# Tuning a nanobody against a four-helix bundle protein

A bulky tryptophan stands near the end of a helix in this target, a four-helix bundle protein from a Myxococcales bacterium. Around it lies a site made of small alanines, a cysteine, a few charged side chains and both ends of the chain. The binder was a nanobody, and each candidate was built from the best design so far, called the baseline, and compared with it. All structures and all shifts in binding came from computation, with nothing measured.

Target sequence: MTTYELTVDMVRAMRPVLERIARQDPDLARQLRRAAASVPLNVAEGLPSRGRNRGAHLQRALGSARECVACLDVAGALGYASETLVADARARVDRCCAALWCLVHRPRW

Starting nanobody: QVQLVESGGGLVRTGGSLRLSCAASGSVSWGFVFKWYRQAPGLQREWIATIFNEDITHYASSVEGRFTGSRENEETVYLYLNNLEPEDTAVYYCEVLDLRTFESYWGQGTQVTVSS

Predicted structure:
Amino acid sequence: MTTYELTVDMVRAMRPVLERIARQDPDLARQLRRAAASVPLNVAEGLPSRGRNRGAHLQRALGSARECVACLDVAGALGYASETLVADARARVDRCCAALWCLVHRPRW
Amino acid sequence: QVQLVESGGGLVRTGGSLRLSCAASGSVSWGFVFKWYRQAPGLQREWIATIFNEDITHYASSVEGRFTGSRENEETVYLYLNNLEPEDTAVYYCEVLDLRTFESYWGQGTQVTVSS
Repeated sequence: MTTYELTVDMVRAMRPVLERIARQDPDLARQLRRAAASVPLNVAEGLPSRGRNRGAHLQRALGSARECVACLDVAGALGYASETLVADARARVDRCCAALWCLVHRPRW
Repeated sequence: QVQLVESGGGLVRTGGSLRLSCAASGSVSWGFVFKWYRQAPGLQREWIATIFNEDITHYASSVEGRFTGSRENEETVYLYLNNLEPEDTAVYYCEVLDLRTFESYWGQGTQVTVSS
């Protein structure tokens, strides 16, 4: 899968855990939904861009992906969703974070 | 704990090909990034490839076009070495980096020797 496809897949995979979080904490669910959507939107803007604009968008995408991690960790700690649902969503976000980190920190020769 | 084992090295003639593999054991996931390095005698370790997904396959200019990497699954990557030259003689190392913690894990390396 391409990086963009990974980010859309991550958003799709959020649906079950978002539903569970929203039942107990609508504000956290809204925060997670906003952060998750921001990732593919910034990737779509950043990948075809150059220089500072590319870096700025990819950095925002990475920051938003890390915010998804934090929202899921909080939801897990507070018991809003099962460990399995949280772990599945977290694994998809971790893969996105890794991809975005590679794009932001690409070695140069 | 993550353990890495590189394999597939050996002795080949100039122009030959090899496939290196790096197998990780333990808690390695898609959130980990694999990198290949090599170290020729008397030289410092050199980054040669970063392998993550379909659009993140990056190579050093010294090997681009000749080496191709792929990630089979969460725990296994390959490096295909083609059109080998004596200058490619080195110990080849795999690194896996956990991007949640920024911890790195290294294998012991596999020797590649290219004869004239």

Residues are numbered sequentially along each chain, without an antibody numbering scheme. In the starting model, the nanobody's CDR2 loop reached the target's N-terminus and the helix around Ala99. CDR1 touched target Arg95 and Cys102, while CDR3 lay against target Asp94 and the tryptophan, Trp101.

Candidate 1. Asp55Leu, in CDR2, gave a large predicted loss. The aspartate had rested against target Thr2 and Thr3, hydrogen bonding to Thr3 through its backbone and side chain. With leucine, the nanobody could no longer be placed reliably on the target. Leucine is similar in size but its side chain cannot hydrogen bond, which suggested that this spot needed polar chemistry.

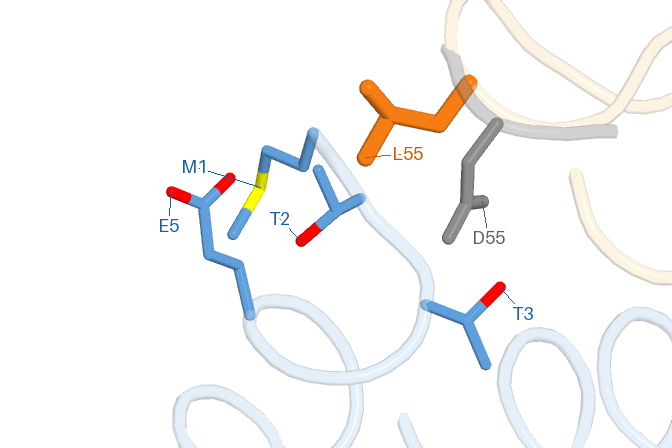
Asp55Leu overlaid on the baseline pose near target Met1, Thr2, Thr3 and Glu5, with the old side chain in gray, the new one in orange and target residues in blue. Throughout, dashed lines are the polar contacts of just the one model drawn; a bond that most other predictions lack is treated as absent in the text.

Candidate 2. Val33Leu/Ile56Leu underperformed in silico. In CDR1, Val33 had touched target Cys102, but the longer leucine found no lasting partner. In CDR2, Leu56 kept isoleucine's contacts with target Ala99, Cys102 and Leu103. Elsewhere, the nanobody lost its packing against target Asp94, Arg95 and Arg106. Both changes preserved hydrophobicity, so shape was the likelier problem, though neither could be blamed alone.

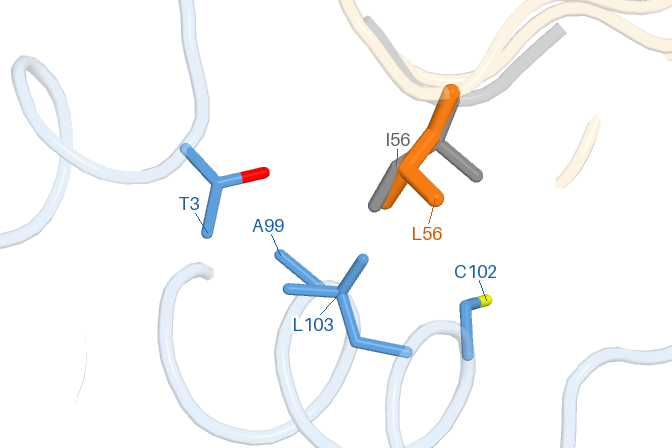
Ile56Leu beside target Thr3, Ala99, Cys102 and Leu103.

Candidate 3. Ile56Val/Tyr59Arg, both in CDR2, was predicted to impair binding severely, and no dependable complex emerged. Valine shortened the side chain lying on target Ala99, Cys102 and Leu103, while arginine put a positive charge in place of a tyrosine with no regular target contact. This candidate could not separate their effects.

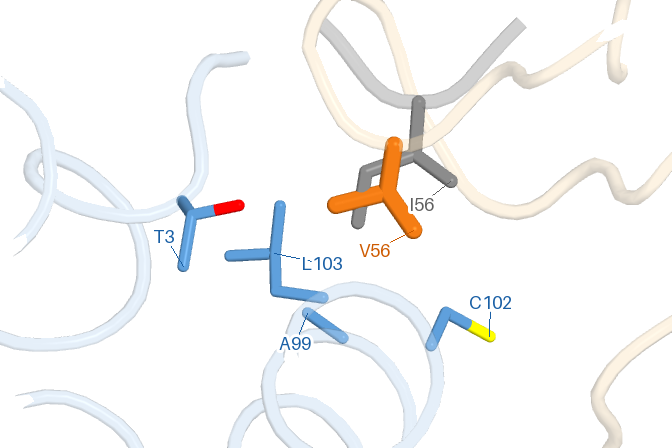
Ile56Val with target Thr3, Ala99, Cys102 and Leu103.

Candidate 4. Asp55Pro brought a large predicted loss. Proline gave up all of the aspartate's contacts with target Thr2 and Thr3, and the nearby hydrogen bond from nanobody Asn53 to target Met1 also disappeared. New contacts from nanobody Val33 to target Ala98 and from His58 to the target's Cys102 backbone did not compensate. Like leucine, proline lacks a polar side chain, and it also constrains the loop.

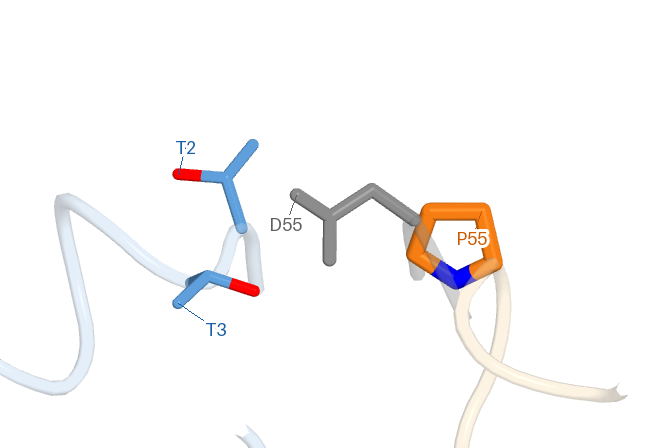
Asp55Pro next to target Thr2 and Thr3.

Candidate 5. Trp30Ser/Val33Tyr, both in CDR1, underperformed badly in silico. Serine abandoned the tryptophan's contact with target Arg95, whereas Tyr33 kept Cys102 and also reached Trp109. Nanobody Glu74 gained a salt bridge to Arg95, but contacts with target Met1 and Arg106 went, as did nanobody Phe102's contact with Trp101. Aromatic rings pair well with arginine, so removing one may have been costly, although the bulk of Tyr33 could equally have disturbed the fit.

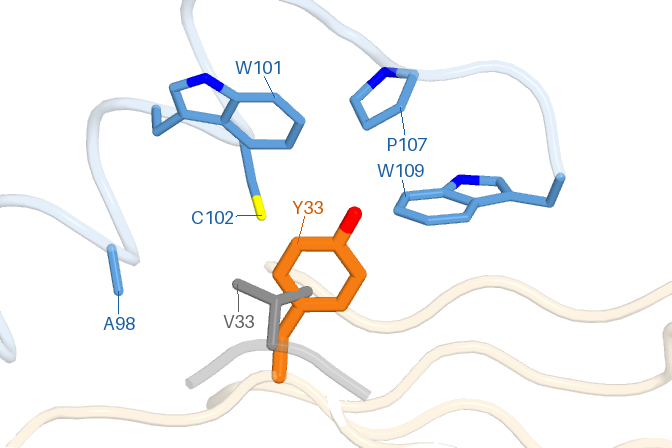
Val33Tyr among target Ala98, Trp101, Cys102, Pro107 and Trp109.

Candidate 6. For Asp55Trp/Tyr59Ala, the predicted loss was large, and the model settled on no convincing arrangement. A bulky ring system replaced the small carboxylate that had bonded to target Thr3, and Tyr59 lost its ring. The result agreed with the earlier changes at position 55, but the alanine might also have contributed.

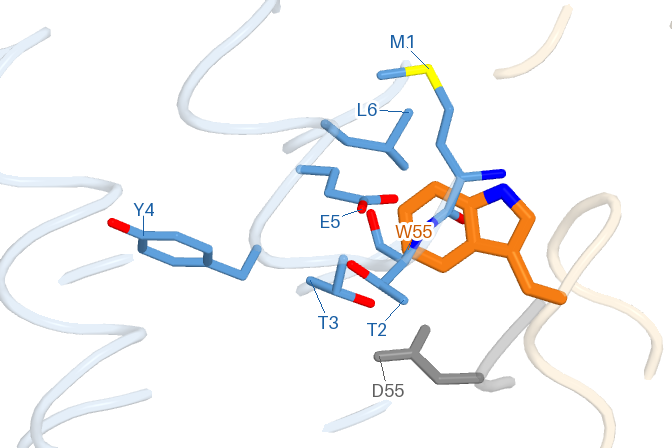
Asp55Trp superimposed on the baseline pose beside the target's N-terminal stretch, Met1 to Leu6.

Candidate 7. Asn53Val/Arg100Lys was predicted to impair binding sharply, leaving the nanobody's position uncertain. In CDR2, Asn53 had hydrogen bonded to target Thr3 and the Met1 backbone, which a valine side chain cannot do. In CDR3, lysine kept the positive charge of the arginine that had lain against target Asp94. Valine was the more drastic change chemically, but neither was tested alone.

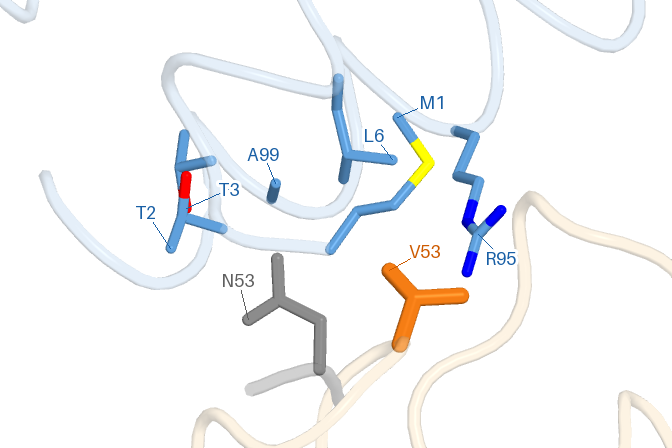
Asn53Val overlaid on the baseline pose near target Met1, Thr2, Thr3, Leu6, Arg95 and Ala99.

Candidate 8. Phe52Asp/Asn53Gln, in CDR2, produced a large predicted loss and no trustworthy complex. The ring of Phe52 had covered target Arg95, Ala98 and Ala99, and aspartate would place a charge against those nonpolar alanines. Glutamine retained the amide of Asn53 but lengthened its reach, possibly misaligning it with target Met1 and Thr3. Either change could have been responsible.

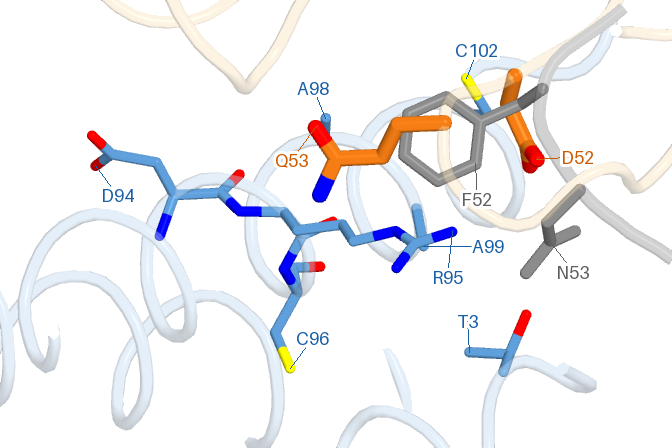
Phe52Asp/Asn53Gln laid onto the baseline pose, with target Thr3, Asp94, Arg95, Ala98, Ala99 and Cys102.

Candidate 9. Tyr59Glu on its own underperformed by a wide margin in silico, with no reliable placement on the target. The tyrosine had made no lasting target contact, so the contacts did not explain this. Every candidate that replaced it had fared poorly, hinting that it supported the nanobody's own structure near CDR2.

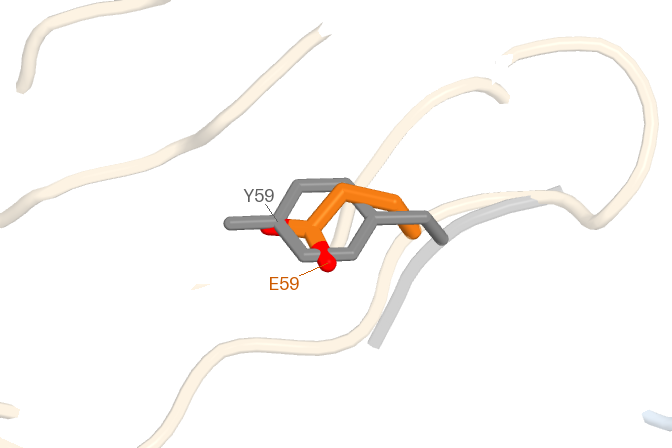
Tyr59Glu superimposed on the baseline pose, with no target residue near enough to draw.

Candidate 10. Gly31Ala/Ile56Val outperformed the baseline in silico. In CDR1, glycine had only grazed target Asp94, Arg95 and Ala98, whereas alanine rested against Asp94. Val56 kept target Cys102 and Leu103 but let go of Ala99. Contacts from nanobody Phe52 to Arg95 and from His58 to Arg106 also lapsed. The added methyl at position 31 may have firmed up the fit, though the credit could not be divided. Valine was evidently tolerated, which cast suspicion on Tyr59Arg in candidate 3. Both changes entered the baseline.

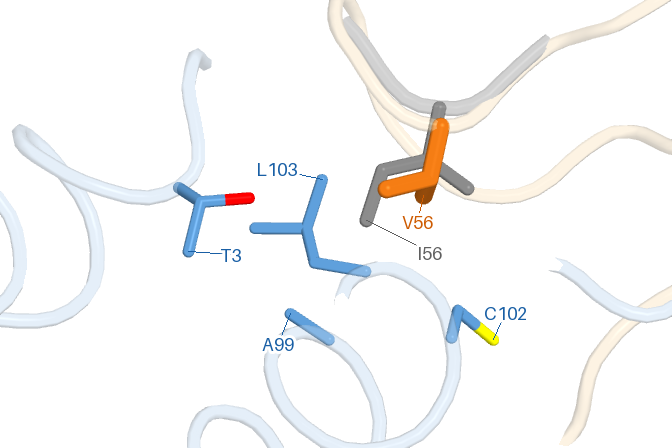
Ile56Val facing target Thr3, Ala99, Cys102 and Leu103.

Candidate 11. Leu97Phe, in CDR3, led to a large predicted loss. Leu97 had touched target Trp101 in the starting design but no longer did so consistently in this baseline. A ring might have bridged that gap, yet the complex could not be modelled with any certainty, and the contacts offered no explanation.

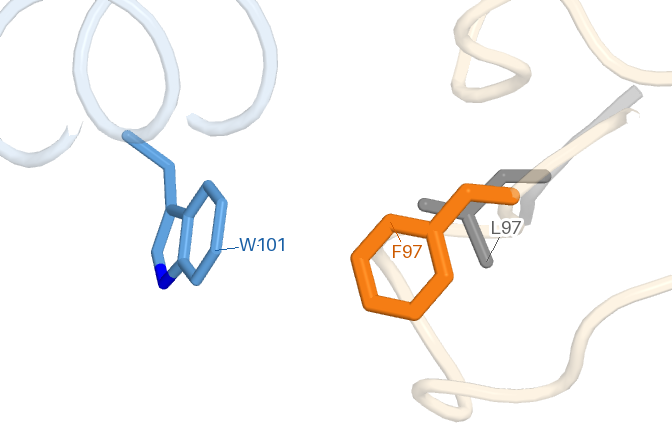
Leu97Phe near target Trp101.

Candidate 12. His58Phe/Leu97Phe was predicted to improve binding. Neither old residue had a persistent target contact, but now Phe58 in CDR2 lay against target Arg106 and Phe97 against Trp101. Nanobody Phe52 regained Arg95, while nanobody Phe102 lost Trp101. Since Leu97Phe alone had fared badly on the same baseline, His58Phe made the difference, plausibly because a phenyl ring is a good partner for arginine's flat, charged group. Both changes were carried forward.

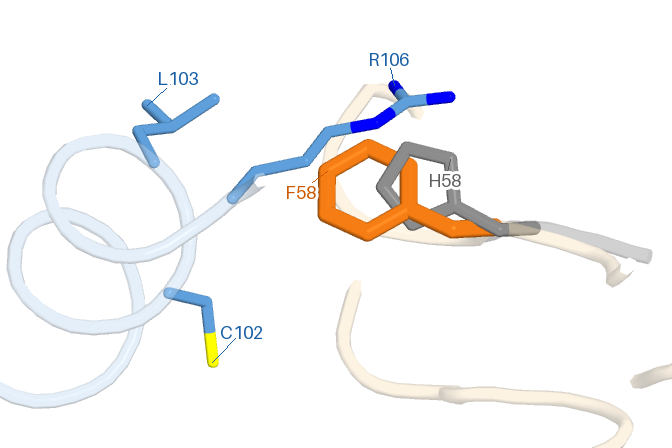
His58Phe beside target Cys102, Leu103 and Arg106.

Candidate 13. Phe97Val gave a further predicted gain. Valine surrendered the contact with target Trp101, but nanobody Phe102 recovered its own. The two phenylalanines may have been competing for the tryptophan, so that a smaller residue at 97 let Phe102 return. Val97 joined the baseline.

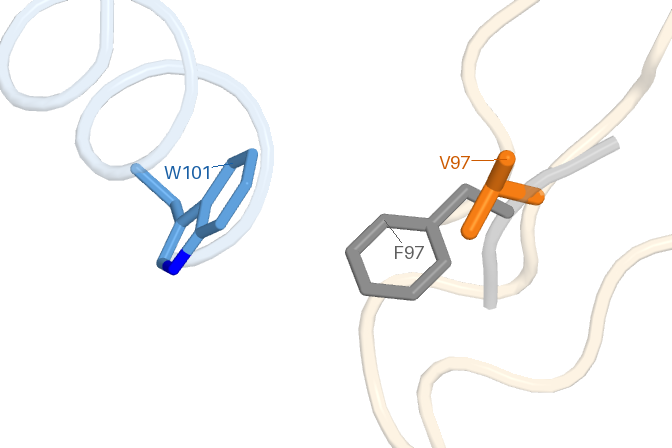
Phe97Val with target Trp101.

Candidate 14. Ala31Gly/Val56Lys underperformed heavily in silico and yielded no dependable pose. Glycine removed the methyl that had met target Asp94, and lysine brought a long, charged side chain to the nonpolar patch of Cys102 and Leu103. Glycine had been compatible with a complex in the starting design, making lysine the likelier cause.

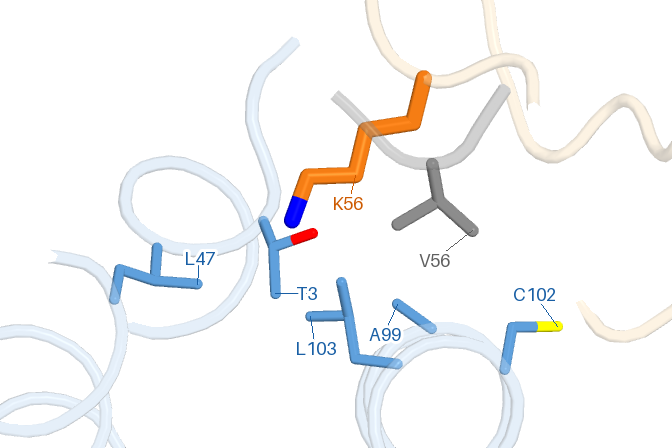
Val56Lys overlaid on the baseline pose near target Thr3, Leu47, Ala99, Cys102 and Leu103.

Candidate 15. Phe102Ile, in CDR3, was predicted to impair binding greatly. Isoleucine still touched target Trp101, as phenylalanine had, so the pattern of contacts did not account for the result. A flat aromatic ring may simply have matched the tryptophan better than a branched aliphatic group.

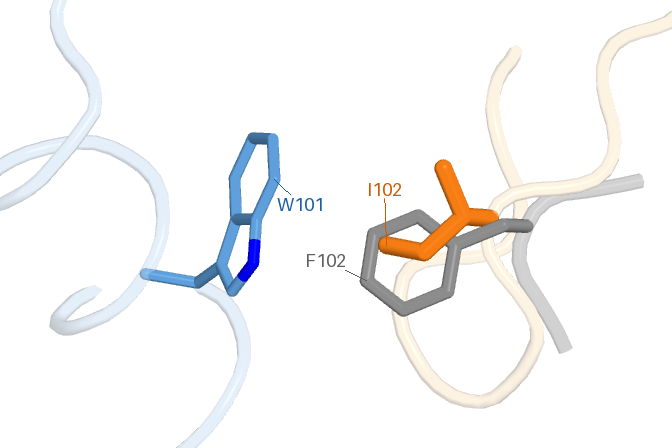
Phe102Ile against target Trp101.

Candidate 16. A predicted loss followed from Phe52Leu. Leucine kept target Ala98 and Ala99 but lost Arg95, and neighboring Asn53 lost its hydrogen bonds to target Met1 and Thr3. Nanobody Trp47 shifted from target Pro107 to Arg108, while Lys35 gained target Trp109 and Val56 regained Ala99. The ring apparently helped position CDR2 in a way that hydrophobicity alone could not.

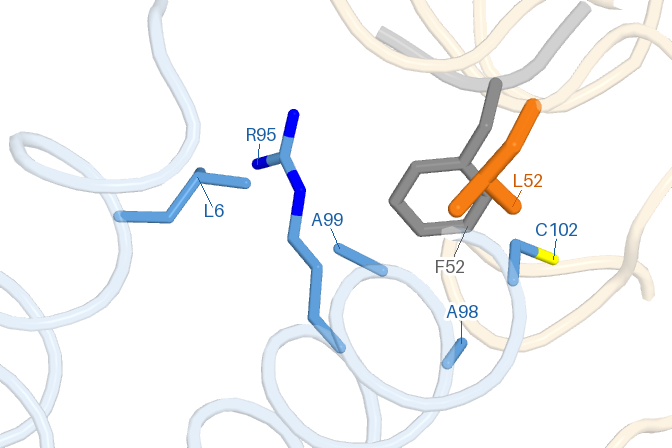
Phe52Leu among target Leu6, Arg95, Ala98, Ala99 and Cys102.

Candidate 17. Trp30Tyr/Asp55Gln ended in a large predicted loss. Tyrosine preserved the contact with target Arg95, but Gln55 touched only Thr2 and made no hydrogen bond to Thr3. Nanobody Asn53 and Glu54 also lost their hydrogen bonds to the target's N-terminus. The damage centered on CDR2, suggesting that polarity at 55 was insufficient without aspartate's length or charge, although a role for Tyr30 could not be excluded.

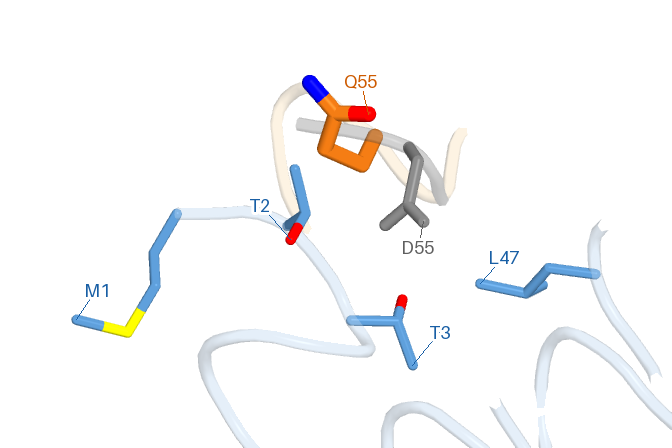
Asp55Gln near target Met1, Thr2, Thr3 and Leu47.

Candidate 13 was the best design overall. It carried Gly31Ala/Ile56Val/His58Phe/Leu97Val and far outperformed the starting nanobody in silico, with a confidently modelled interface. That interface also included contacts from framework residues Trp47 and Ser61 to target Trp109.

Final nanobody: QVQLVESGGGLVRTGGSLRLSCAASGSVSWAFVFKWYRQAPGLQREWIATIFNEDVTFYASSVEGRFTGSRENEETVYLYLNNLEPEDTAVYYCEVVDLRTFESYWGQGTQVTVSS

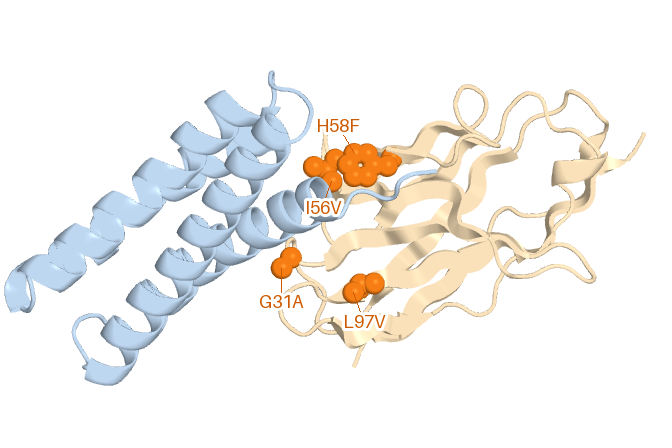
The final complex, with the target in pale blue, the nanobody in pale orange and the side chains that differ from the start as orange spheres.

For this target, the predictions favored short polar side chains, Asn53 and Asp55, hydrogen bonded to the N-terminal stretch from Met1 to Thr3. They favored aromatic rings at nanobody position 52 over target Arg95, Ala98 and Ala99, at 58 against Arg106, and at 102 against Trp101, with Trp30 also retained beside Arg95. Compact nonpolar residues suited the rest: Ala31 by target Asp94, Val33 and Val56 around target Cys102, and Val97 leaving room near Trp101.

The predictions argued against replacing the nanobody's Asp55, trading its rings at 52 or 102 for aliphatic groups, or altering Tyr59 despite its lack of steady target contact. Less firmly, because those changes came in pairs, they also argued against extra bulk at 33 and charge at 52 or 56.